A binder for this site on a Prolixibacteraceae peptidyl-prolyl cis-trans isomerase faced a mixed surface. Exposed leucine, isoleucine and valine side chains lay among glycine-containing loops and a scattering of glutamates. The chemical problem was to cover the greasy patches without stranding nearby charges and backbone groups away from water.

The target sequence: MKKILKGMFVLISAVGFFACSDGIDYEKLRRNELALLDEYIAAKHPGAEETKSGLYYFNEPGTGEGDTIKLGDEVQIYYATWVLKRNEDKELDSVLVDQSSGYLSGHRYEPLEFIAGAGGTIAGLEEGVTYMQPGTKSRLVINSELAYGQSGSGGVGMFQTVLMEVEIYKVIPLEVPEEE

The starting binder, a nanobody: QVQLVESGGGLVQAGGSLRLSCAASGRTENIKIMGWYRQAPGKQRELVAAITLTGLIDYGDFVKGRFTISRGNAKNTVYLQMNSLSVEDTAVYYCAAFEYVRGGFGSPPSGRTVYWGQGTQVTVSS

In silico complex, binder last:
């Protein structure tokens, strides 16, 4: 006779829940997100390490020239964004929630424009582009703390990890004053 | 609309250290990035370090861990700690502040505006 006991610490809560809160267990949602993220990385990117912020990025090798994008540069990208989730059978899945116009159909219409580091897009994307060079492509795995957080946005719910494919179309570096 | 005041430059021996300061004043509510650039005679101005409101930092390749940028408590002041200085670090060091103003309803964001300080001389002697 064999029993497998999972070493799970029991959190004893002295707090009785009233129905007067919104009834959402945010800690559980966050734990579920991180477990799903760990499963995704183990399955799709075994051995990958996150940056200090918790970002995963995967640049395509040998495609870039010049310096990496700097804070303050104007950046134009083509992209697609998926939400990481489980399907009805509890398997890893992803759902497309955004893209630059026509991107997944092979079109490159109007790019997304932003200033790197100015706070105009999610933190994971702002960090991710600083590892990229003009004309390169990368994949980002961005936990909710670096994306849309507890609130979510559009097709992204509370505490959901997003996956991005990012292609750098154009970089306009800061114009510096010439020596007099 | 934005004024930058630098301080802390001067003459130092090779291997020495300096700490630069820059304070922004005026209409600073839309300053999103602050940093330091340098320009040696006959050279183009180049990035030394930049920092965002969220603490994302970028360094010029030549820094190689010798310099550290940080932001003051008021978020409108930046510091550059420069260690292990060499003669090649001799330059005028400029504070820069990047203003980013969102466009009006339904419009794309406004362009980027950069404010520059007057510069502070750093001279490293052998």
């Amino acid at each position: 006779m064999k029993k497998i006991l999972k070493g799970m610490f029991v959190l004893i809560s002295a707090v009785g829940f009233f129905a007067c809160s919104d009834g959402i267990d945010y800690e559980k949602l966050r734990r579920n997100e991180l477990a799903l993220l760990d499963e995704y990385i183990a399955a799709k990117h075994p051995g990958a390490e996150e940056t200090k912020s918790g970002l995963y990025y995967f640049n395509e090798p040998g495609t870039g020239e010049g310096d990496t994008i700097k804070l303050g540069d104007e950046v134009q990208i083509y992209y697609a964004t998926w939400v990481l989730k489980r399907n009805e059978d509890k398997e890893l899945d992803s759902v497309l929630v955004d893209q630059s116009s026509g991107y997944l159909s092979g079109h490159r219409y109007e790019p997304l424009e932003f200033i790197a580091g100015a706070g105009g897009t999610i933190a994971g994307l702002e960090e991710g582009v600083t590892y990229m060079q003009p004309g390169t492509k990368s994949r980002l795995v961005i936990n909710s703390e670096l994306a849309y957080g507890q609130s979510g946005s559009g097709g992204v719910g509370m505490f959901q990890t997003v996956l991005m494919e990012v292609e750098i179309y154009k970089v306009i570096p800061l114009e510096v004053p010439e020596e007099e | 609309q934005v004024q930058l005041v630098e301080s802390g430059g001067g003459l130092v021996q090779a291997g020495g250290s300096l700490r630069l300061s820059c304070a922004a004043s005026g209409r600073t509510e839309n300053i999103k990035i602050m940093g330091w650039y340098r320009q040696a005679p006959g050279k183009q101005r180049e990035l030394v370090a930049a920092i965002t409101l969220t603490g994302l930092i970028d360094y010029g390749d030549f820094v190689k861990g010798r310099f550290t940028i940080s932001r003051g408590n008021a978020k409108n002041t930046v510091y550059l700690q420069m260690n292990s200085l060499s003669v090649e670090d001799t330059a005028v060091y400029y504070c820069a502040a990047f203003e980013y103003v969102r466009g009006g309803f339904g419009s794309p964001p406004s362009g980027r505006t950069v404010y520059w300080g007057q510069g502070t001389q750093v001279t490293v002697s052998s």

Every structure and binding outcome here was predicted by computer, and none was measured in an experiment. Residues are numbered sequentially along each chain, not by an antibody scheme. A script chose the mutations and applied them to the current lead, the best design up to that point. Most fell in the nanobody's second and third binding loops, CDR2 and CDR3.

The first mutant was L56G+Y59F+Y100F. In CDR2, Leu56 rested against target Leu71 and Glu127, and Tyr59 grazed target Lys70. In CDR3, Tyr100 covered target Ile115 and Ala118. The mutant was predicted to bind far more weakly and was dropped. It could not be placed reliably on the target, so no contacts explained the result, although deleting the leucine side chain was the most drastic change.

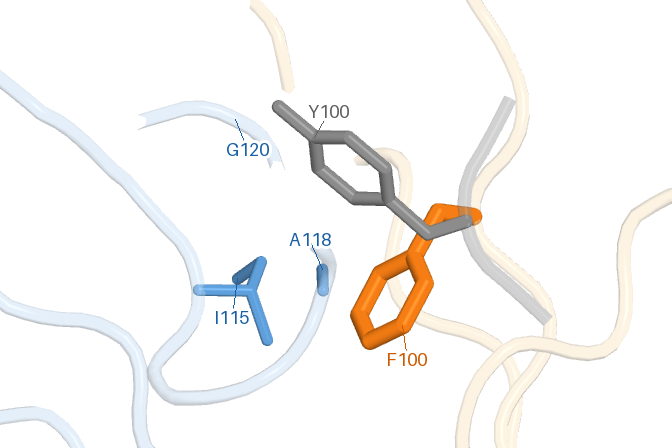
Y100F beside target Ile115, Ala118 and Gly120, with the old side chain gray, the new one orange and target residues blue. The close-ups each come from a single predicted structure, whose polar contacts are dashed; the text follows the consensus of the predictions, so the two can differ.

T52S+P108R+P109T altered a threonine lying against target Leu71 and Gly117, plus two CDR3 prolines with no lasting target contact. Predicted affinity was higher, and this became the current lead. Ser52 kept only the Gly117 contact, Thr109 brushed target Glu74 and Glu113, and Arg108 found no steady partner. Replacing two rigid prolines may have let the loop settle differently, but no mutation could be credited alone.

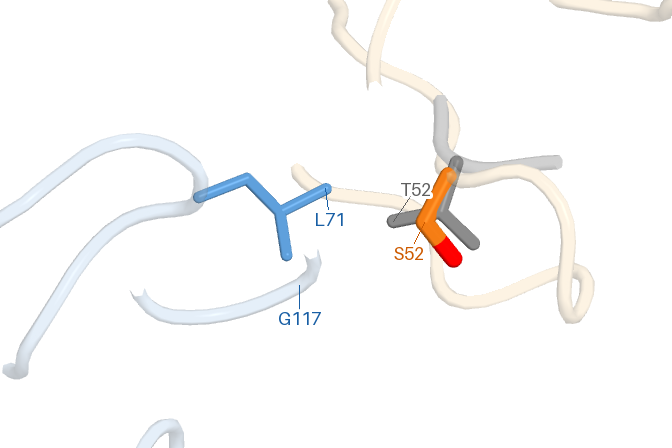
T52S with target Leu71 and Gly117.

Next came L56H+F105Y+T109V. Binder Leu56 now touched target Leu71, Glu126 and Glu127, Phe105 had no steady partner, and Thr109 skimmed target Glu74 and Glu113. The mutant came out behind in the prediction and was discarded. His56 gave up Glu126 but reached target Tyr131 and hydrogen-bonded to Thr130, Val109 lay along target Glu113, Phe114 and Ile115, and Tyr105 stayed free. The added contacts did not pay, perhaps because polar histidine suited target Leu71 less well than leucine did.

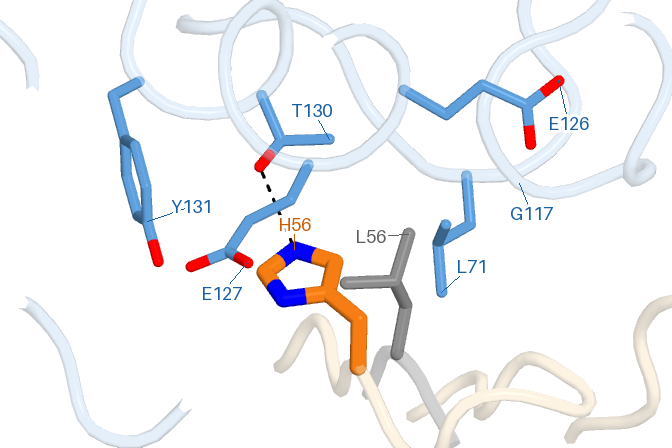
L56H among target Leu71, Glu126, Glu127, Thr130 and Tyr131.

L56M+R112G changed the same leucine and an arginine that lay on target Ile115 while hydrogen-bonding to the backbone of target Gly72. The pair was predicted to weaken binding and was not kept. Met56 retained leucine's neighbors, Gly112 hardly reached Ile115, and a backbone hydrogen bond from binder Gly42 to target Glu179 disappeared. Added flexibility, in the methionine side chain or the glycine backbone, may have carried a cost.

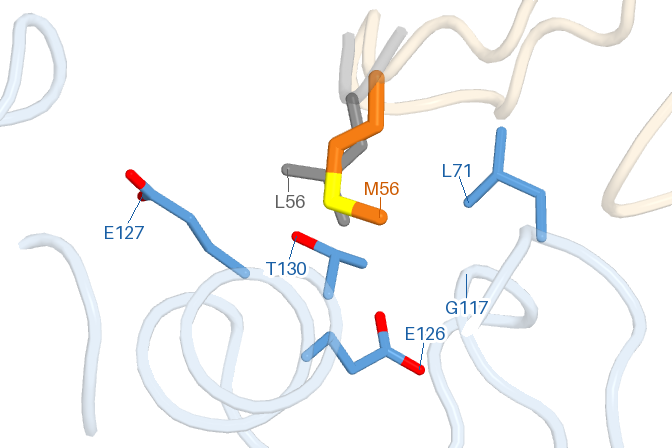
L56M near target Leu71, Glu126 and Glu127.

In T54S+V114L, the threonine had no steady contact and the valine leaned on target Leu174. This mutant was predicted to bind more tightly and took over as the current lead. Leu114 stayed on Leu174, which its longer side chain may have covered better, and Ser54 grazed target Glu126. Elsewhere, binder Phe98 reached target Ile115 and binder Arg108 formed a salt bridge with target Glu113, while binder Gly42, Arg45 and Ala50 lost contacts. The gain may therefore have come from a broader shift.

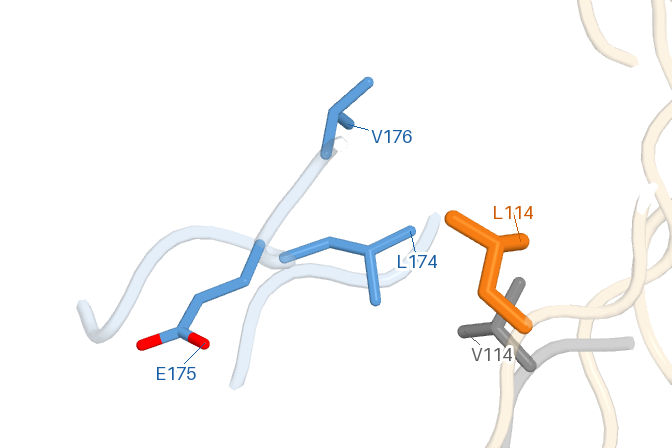
V114L beside target Leu174, Glu175 and Val176.

A50Y+Y100L+T109R replaced an alanine just within reach of target Leu71, the tyrosine over target Ile115 and Ala118, and a threonine now hydrogen-bonded to target Glu74. Predicted affinity was far lower, so the lead stood. Tyr50 met target Leu71 and Leu174, Arg109 made a salt bridge with Glu74, and Leu100 held Ile115 but lost Ala118. That loss, or crowding from the large ring at position 50, could have outweighed the new charge pair.

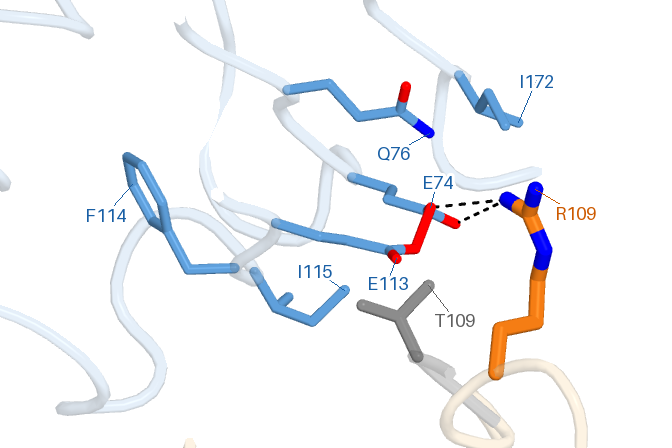
T109R with target Glu74, Gln76, Glu113 and Ile115.

F98L+Y100V exchanged two aromatic residues for smaller aliphatic ones. Phe98 had touched target Gly72, Ile115 and Leu174, and Tyr100 target Ile115 and Ala118. The mutant came out ahead in the prediction and became the current lead. Leu98 kept Gly72 and Leu174, Val100 kept the tyrosine's partners, and binder Ser110 moved onto Ile115. Smaller side chains plausibly let CDR3 fit more closely around that isoleucine.

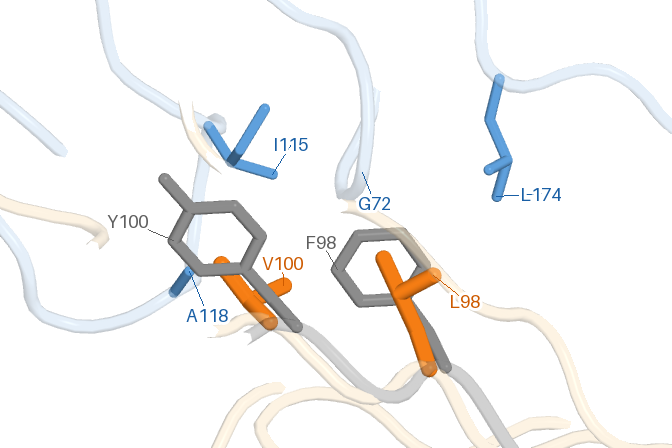
F98L+Y100V with target Gly72, Ile115, Ala118 and Leu174.

S52H+F105M followed. Ser52 sat against target Gly117. Phe105, in this lead, nestled among target Tyr79, Leu112, Thr121 and Leu125, with a backbone-to-backbone hydrogen bond to target Gly120. The mutant was predicted to bind much more weakly and was set aside. Met105 had no steady contact, while His52 added target Leu71 and a hydrogen bond to the Gly117 backbone. Binder Leu56 lost target Glu126, and binder Ser110 lost target Ile115. The vacated pocket was an obvious suspect, but the bulky histidine could also have displaced its neighbors.

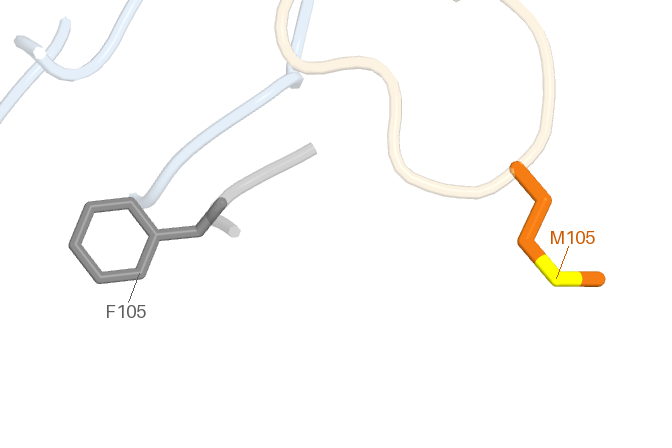
F105M, with the old binder laid onto the new pose and no target residue close enough to draw.

F105Y+R112S changed that phenylalanine again, along with the arginine, which now hydrogen-bonded to the backbones of target Gly72 and Ile172 and lay over Ile115 and Leu174. Predicted affinity was about the same, and the lead was retained. Neither new residue held a steady contact, and binder Leu98 lost Leu174, though binder Ser54 gained a hydrogen bond to target Glu126. Apparently neither Phe105 nor Arg112 was as important as it looked.

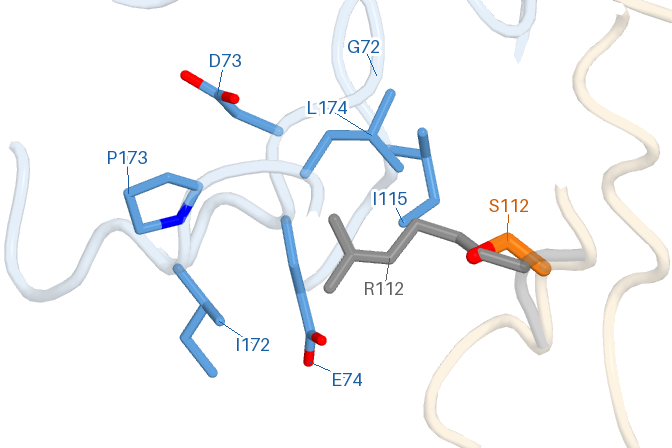
R112S near target Gly72, Ile115, Ile172 and Leu174.

I51M+T109Y involved two peripheral residues, Ile51 grazing target Leu71 and Thr109 grazing target Glu113. The mutant came out level in the prediction and was not adopted. Met51 remained marginal and Tyr109 settled against Glu113. Binder Ser54 gained its bond to target Glu126 while binder Leu98 lost target Gly72, small changes that may have cancelled.

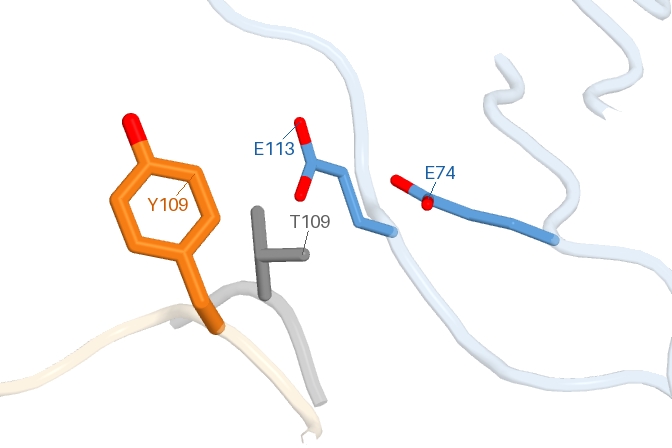
T109Y beside target Glu74 and Glu113.

I33T+D58Y+G106R spanned all three loops. Ile33, in CDR1, pressed on target Leu71 and Gly117. Asp58 lay against target Lys70 and Leu71 and hydrogen-bonded to the latter's backbone, while Gly106 skimmed target Leu112. The combination was predicted to weaken binding greatly and was rejected. Thr33 kept Leu71 and hydrogen-bonded to the Gly117 backbone, Tyr58 kept its neighbors but lost the hydrogen bond, and Arg106 had no steady partner. Poorer hydrophobic cover at position 33 was one plausible cause.

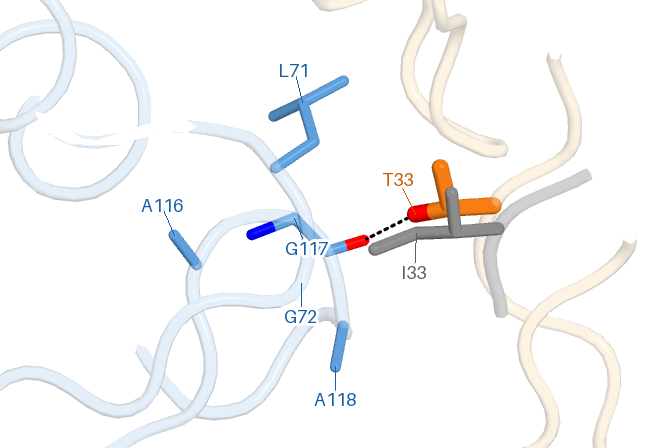
I33T with target Leu71, Gly72, Gly117 and Ala118.

D58I+F105Y revisited the aspartate beside target Lys70 and Leu71 and the phenylalanine in its pocket. Predicted binding hardly moved, leaving the lead in place. Ile58 touched target Leu71 and Thr130 without the hydrogen bond, binder Ala50 regained Leu71, and Tyr105 disengaged. The aspartate's bond thus seemed replaceable, perhaps by extra nonpolar contact.

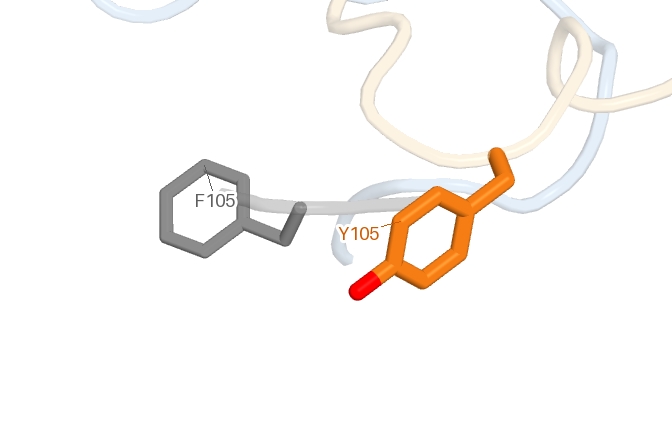
F105Y, with the old binder overlaid on the new pose and no target residue within drawing range.

F105G+T109P removed the pocket-filling ring entirely and put proline where threonine had brushed target Glu113. The mutant was predicted to bind about as tightly as the current lead, which stayed. Gly105 made no lasting contact, and Pro109 only skimmed target Glu74 and Glu113. With the ring again dispensable, His52 became the likelier cause of the large predicted loss in S52H+F105M.

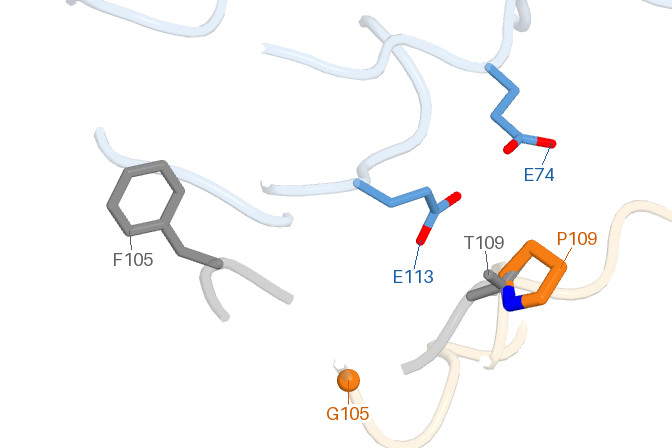
F105G+T109P with target Glu74 and Glu113, the old binder laid onto the new pose.

K32V+L56R replaced a CDR1 lysine resting on target Ala118 and the leucine spanning target Leu71, Glu126 and Glu127. Predicted affinity was lower, and the mutant was dropped. Val32 still met Ala118. Arg56 kept Glu127 and hydrogen-bonded to target Thr130, but left Leu71 and Glu126. Despite the nearby acids, position 56 seemed to prefer leucine's shape to a positive charge, though it was not changed alone.

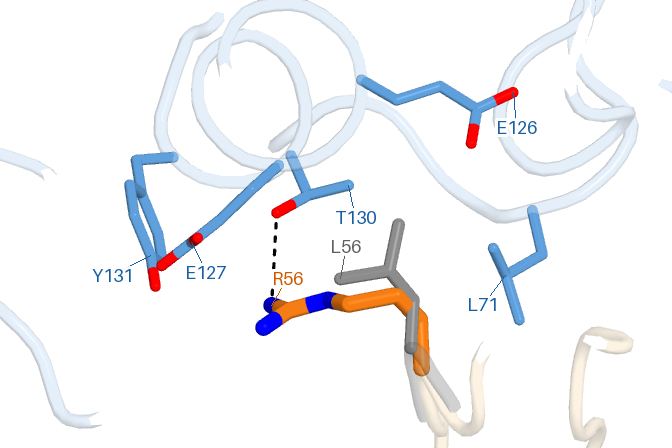
L56R among target Leu71, Glu126, Glu127 and Thr130.

In R102P+S110Y, the arginine had no steady partner and the serine touched target Ile115. The prediction was essentially a tie, so neither mutation was kept. Pro102 stayed clear of the target, while Tyr110 covered target Phe114 as well as Ile115. That extra contact brought no evident benefit.

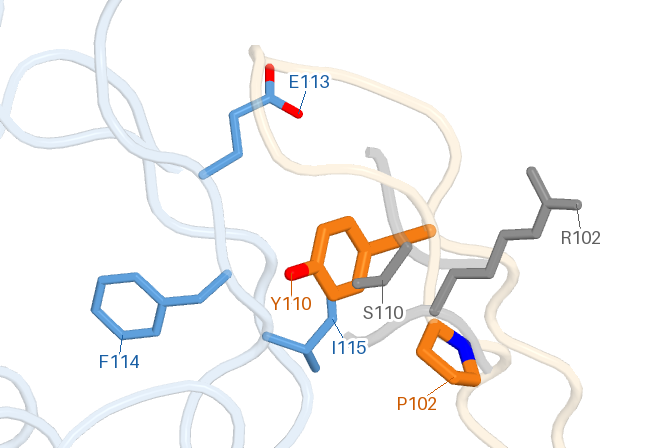
R102P+S110Y with target Glu113, Phe114 and Ile115.

S54G+I57V trimmed two CDR2 residues that lightly touched target Glu126 and Leu71, respectively. Predicted affinity was little changed, and the lead held. Gly54 lost its contact and Val57 still grazed Leu71, suggesting that neither trimmed group had contributed much.

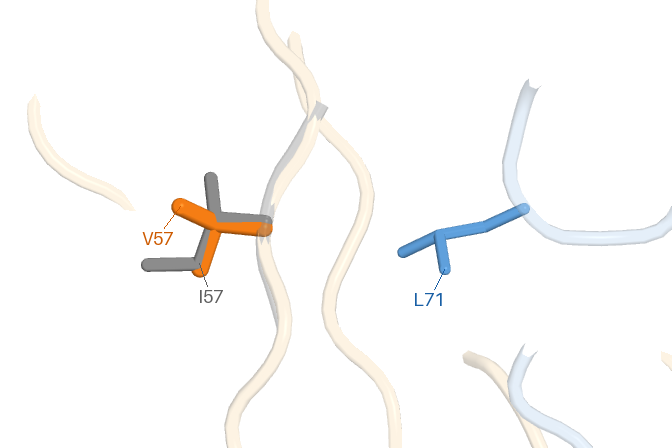
I57V beside target Leu71.

D58N+S107R neutralized the aspartate bonded to the backbone of target Leu71 and enlarged a serine that brushed target Glu113. The pair was predicted to leave binding much as it was and was not carried forward. Asn58 preserved the aspartate's contacts, hydrogen bond included, and Arg107 reached target Glu110. Binder Ala50 and Phe105 also gained contacts. A negative charge at position 58 appeared unnecessary, even beside target Lys70.

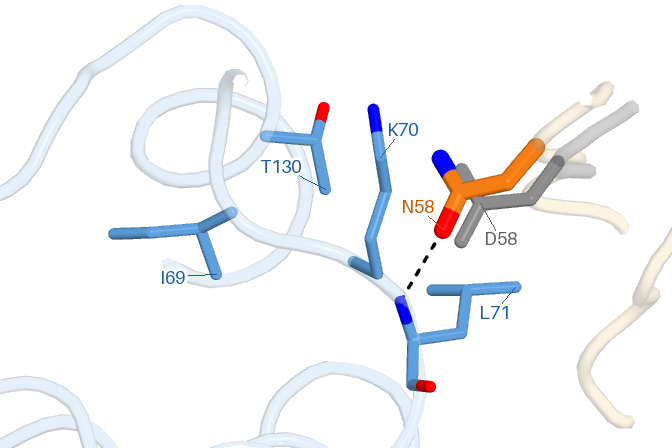
D58N with target Ile69, Lys70, Leu71 and Thr130.

L98R+V100W+S110W enlarged three CDR3 residues. Leu98 had rested on target Gly72 and Leu174, Val100 on target Ile115 and Ala118, and Ser110 on Ile115. The mutant came out far behind in the prediction. Arg98 stayed on Leu174 and hydrogen-bonded to the Gly72 backbone, Trp100 extended to target Gly120, and Trp110 lost contact. Binder Arg112 lost its backbone hydrogen bonds and its hold on Leu174. Since losing those had been tolerated before, crowding or a charge on the hydrophobic patch seemed the better explanation.

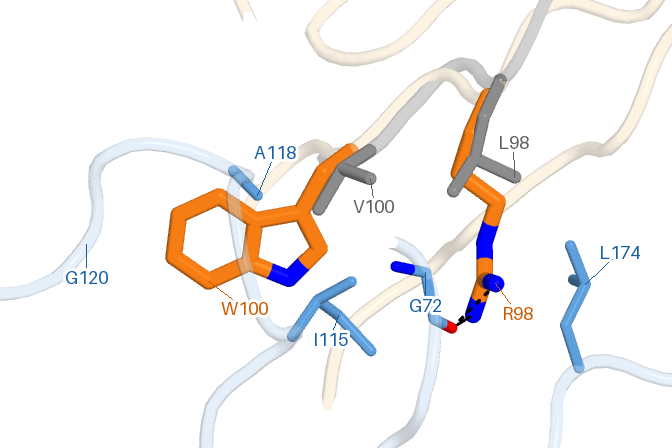
L98R+V100W with target Gly72, Ile115, Ala118, Gly120 and Leu174.

The best design was therefore the lead established by F98L+Y100V. It carried T52S+T54S+F98L+Y100V+P108R+P109T+V114L and was predicted to bind far more tightly than the starting nanobody, with a confidently modelled interface.

Its sequence: QVQLVESGGGLVQAGGSLRLSCAASGRTENIKIMGWYRQAPGKQRELVAAISLSGLIDYGDFVKGRFTISRGNAKNTVYLQMNSLSVEDTAVYYCAALEVVRGGFGSRTSGRTLYWGQGTQVTVSS

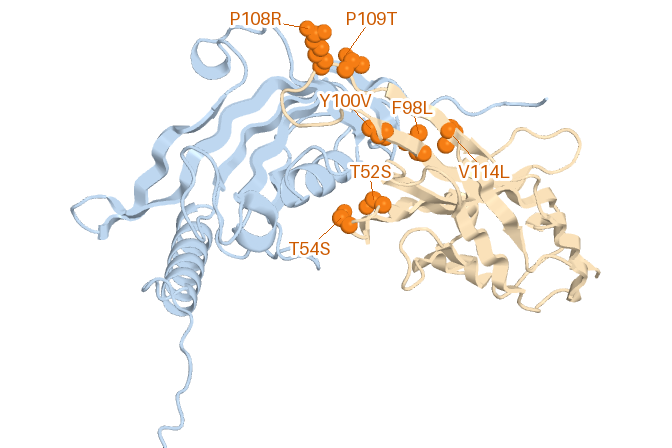
The whole final complex, with the target pale blue, the binder pale orange and side chains that differ from the start as orange spheres.

The predictions favored medium-sized aliphatic side chains over the target's exposed hydrophobic residues. Around target Leu71 and Gly117, that meant binder Ile33 and Leu56, with a small serine at 52. Across target Ile115, Ala118 and Leu174, it meant binder Leu98, Val100 and Leu114, while framework Tyr37, Arg45 and Trp116, never varied, covered target Val176. Binder positions 58, 105 and 112 made convincing contacts yet tolerated substitution, and 109 accepted quite different residues.

Mutations always came in groups, so the warnings remained inferences. The predictions disfavored mutants that replaced binder Leu56, made 33 polar, put bulky rings at 50 or 52, or combined arginine at 98 with tryptophans at 100 and 110. New hydrogen bonds and salt bridges repeatedly failed to rescue such designs, and the predictions instead favored a compact, nonpolar fit over target Leu71, Ile115 and Leu174.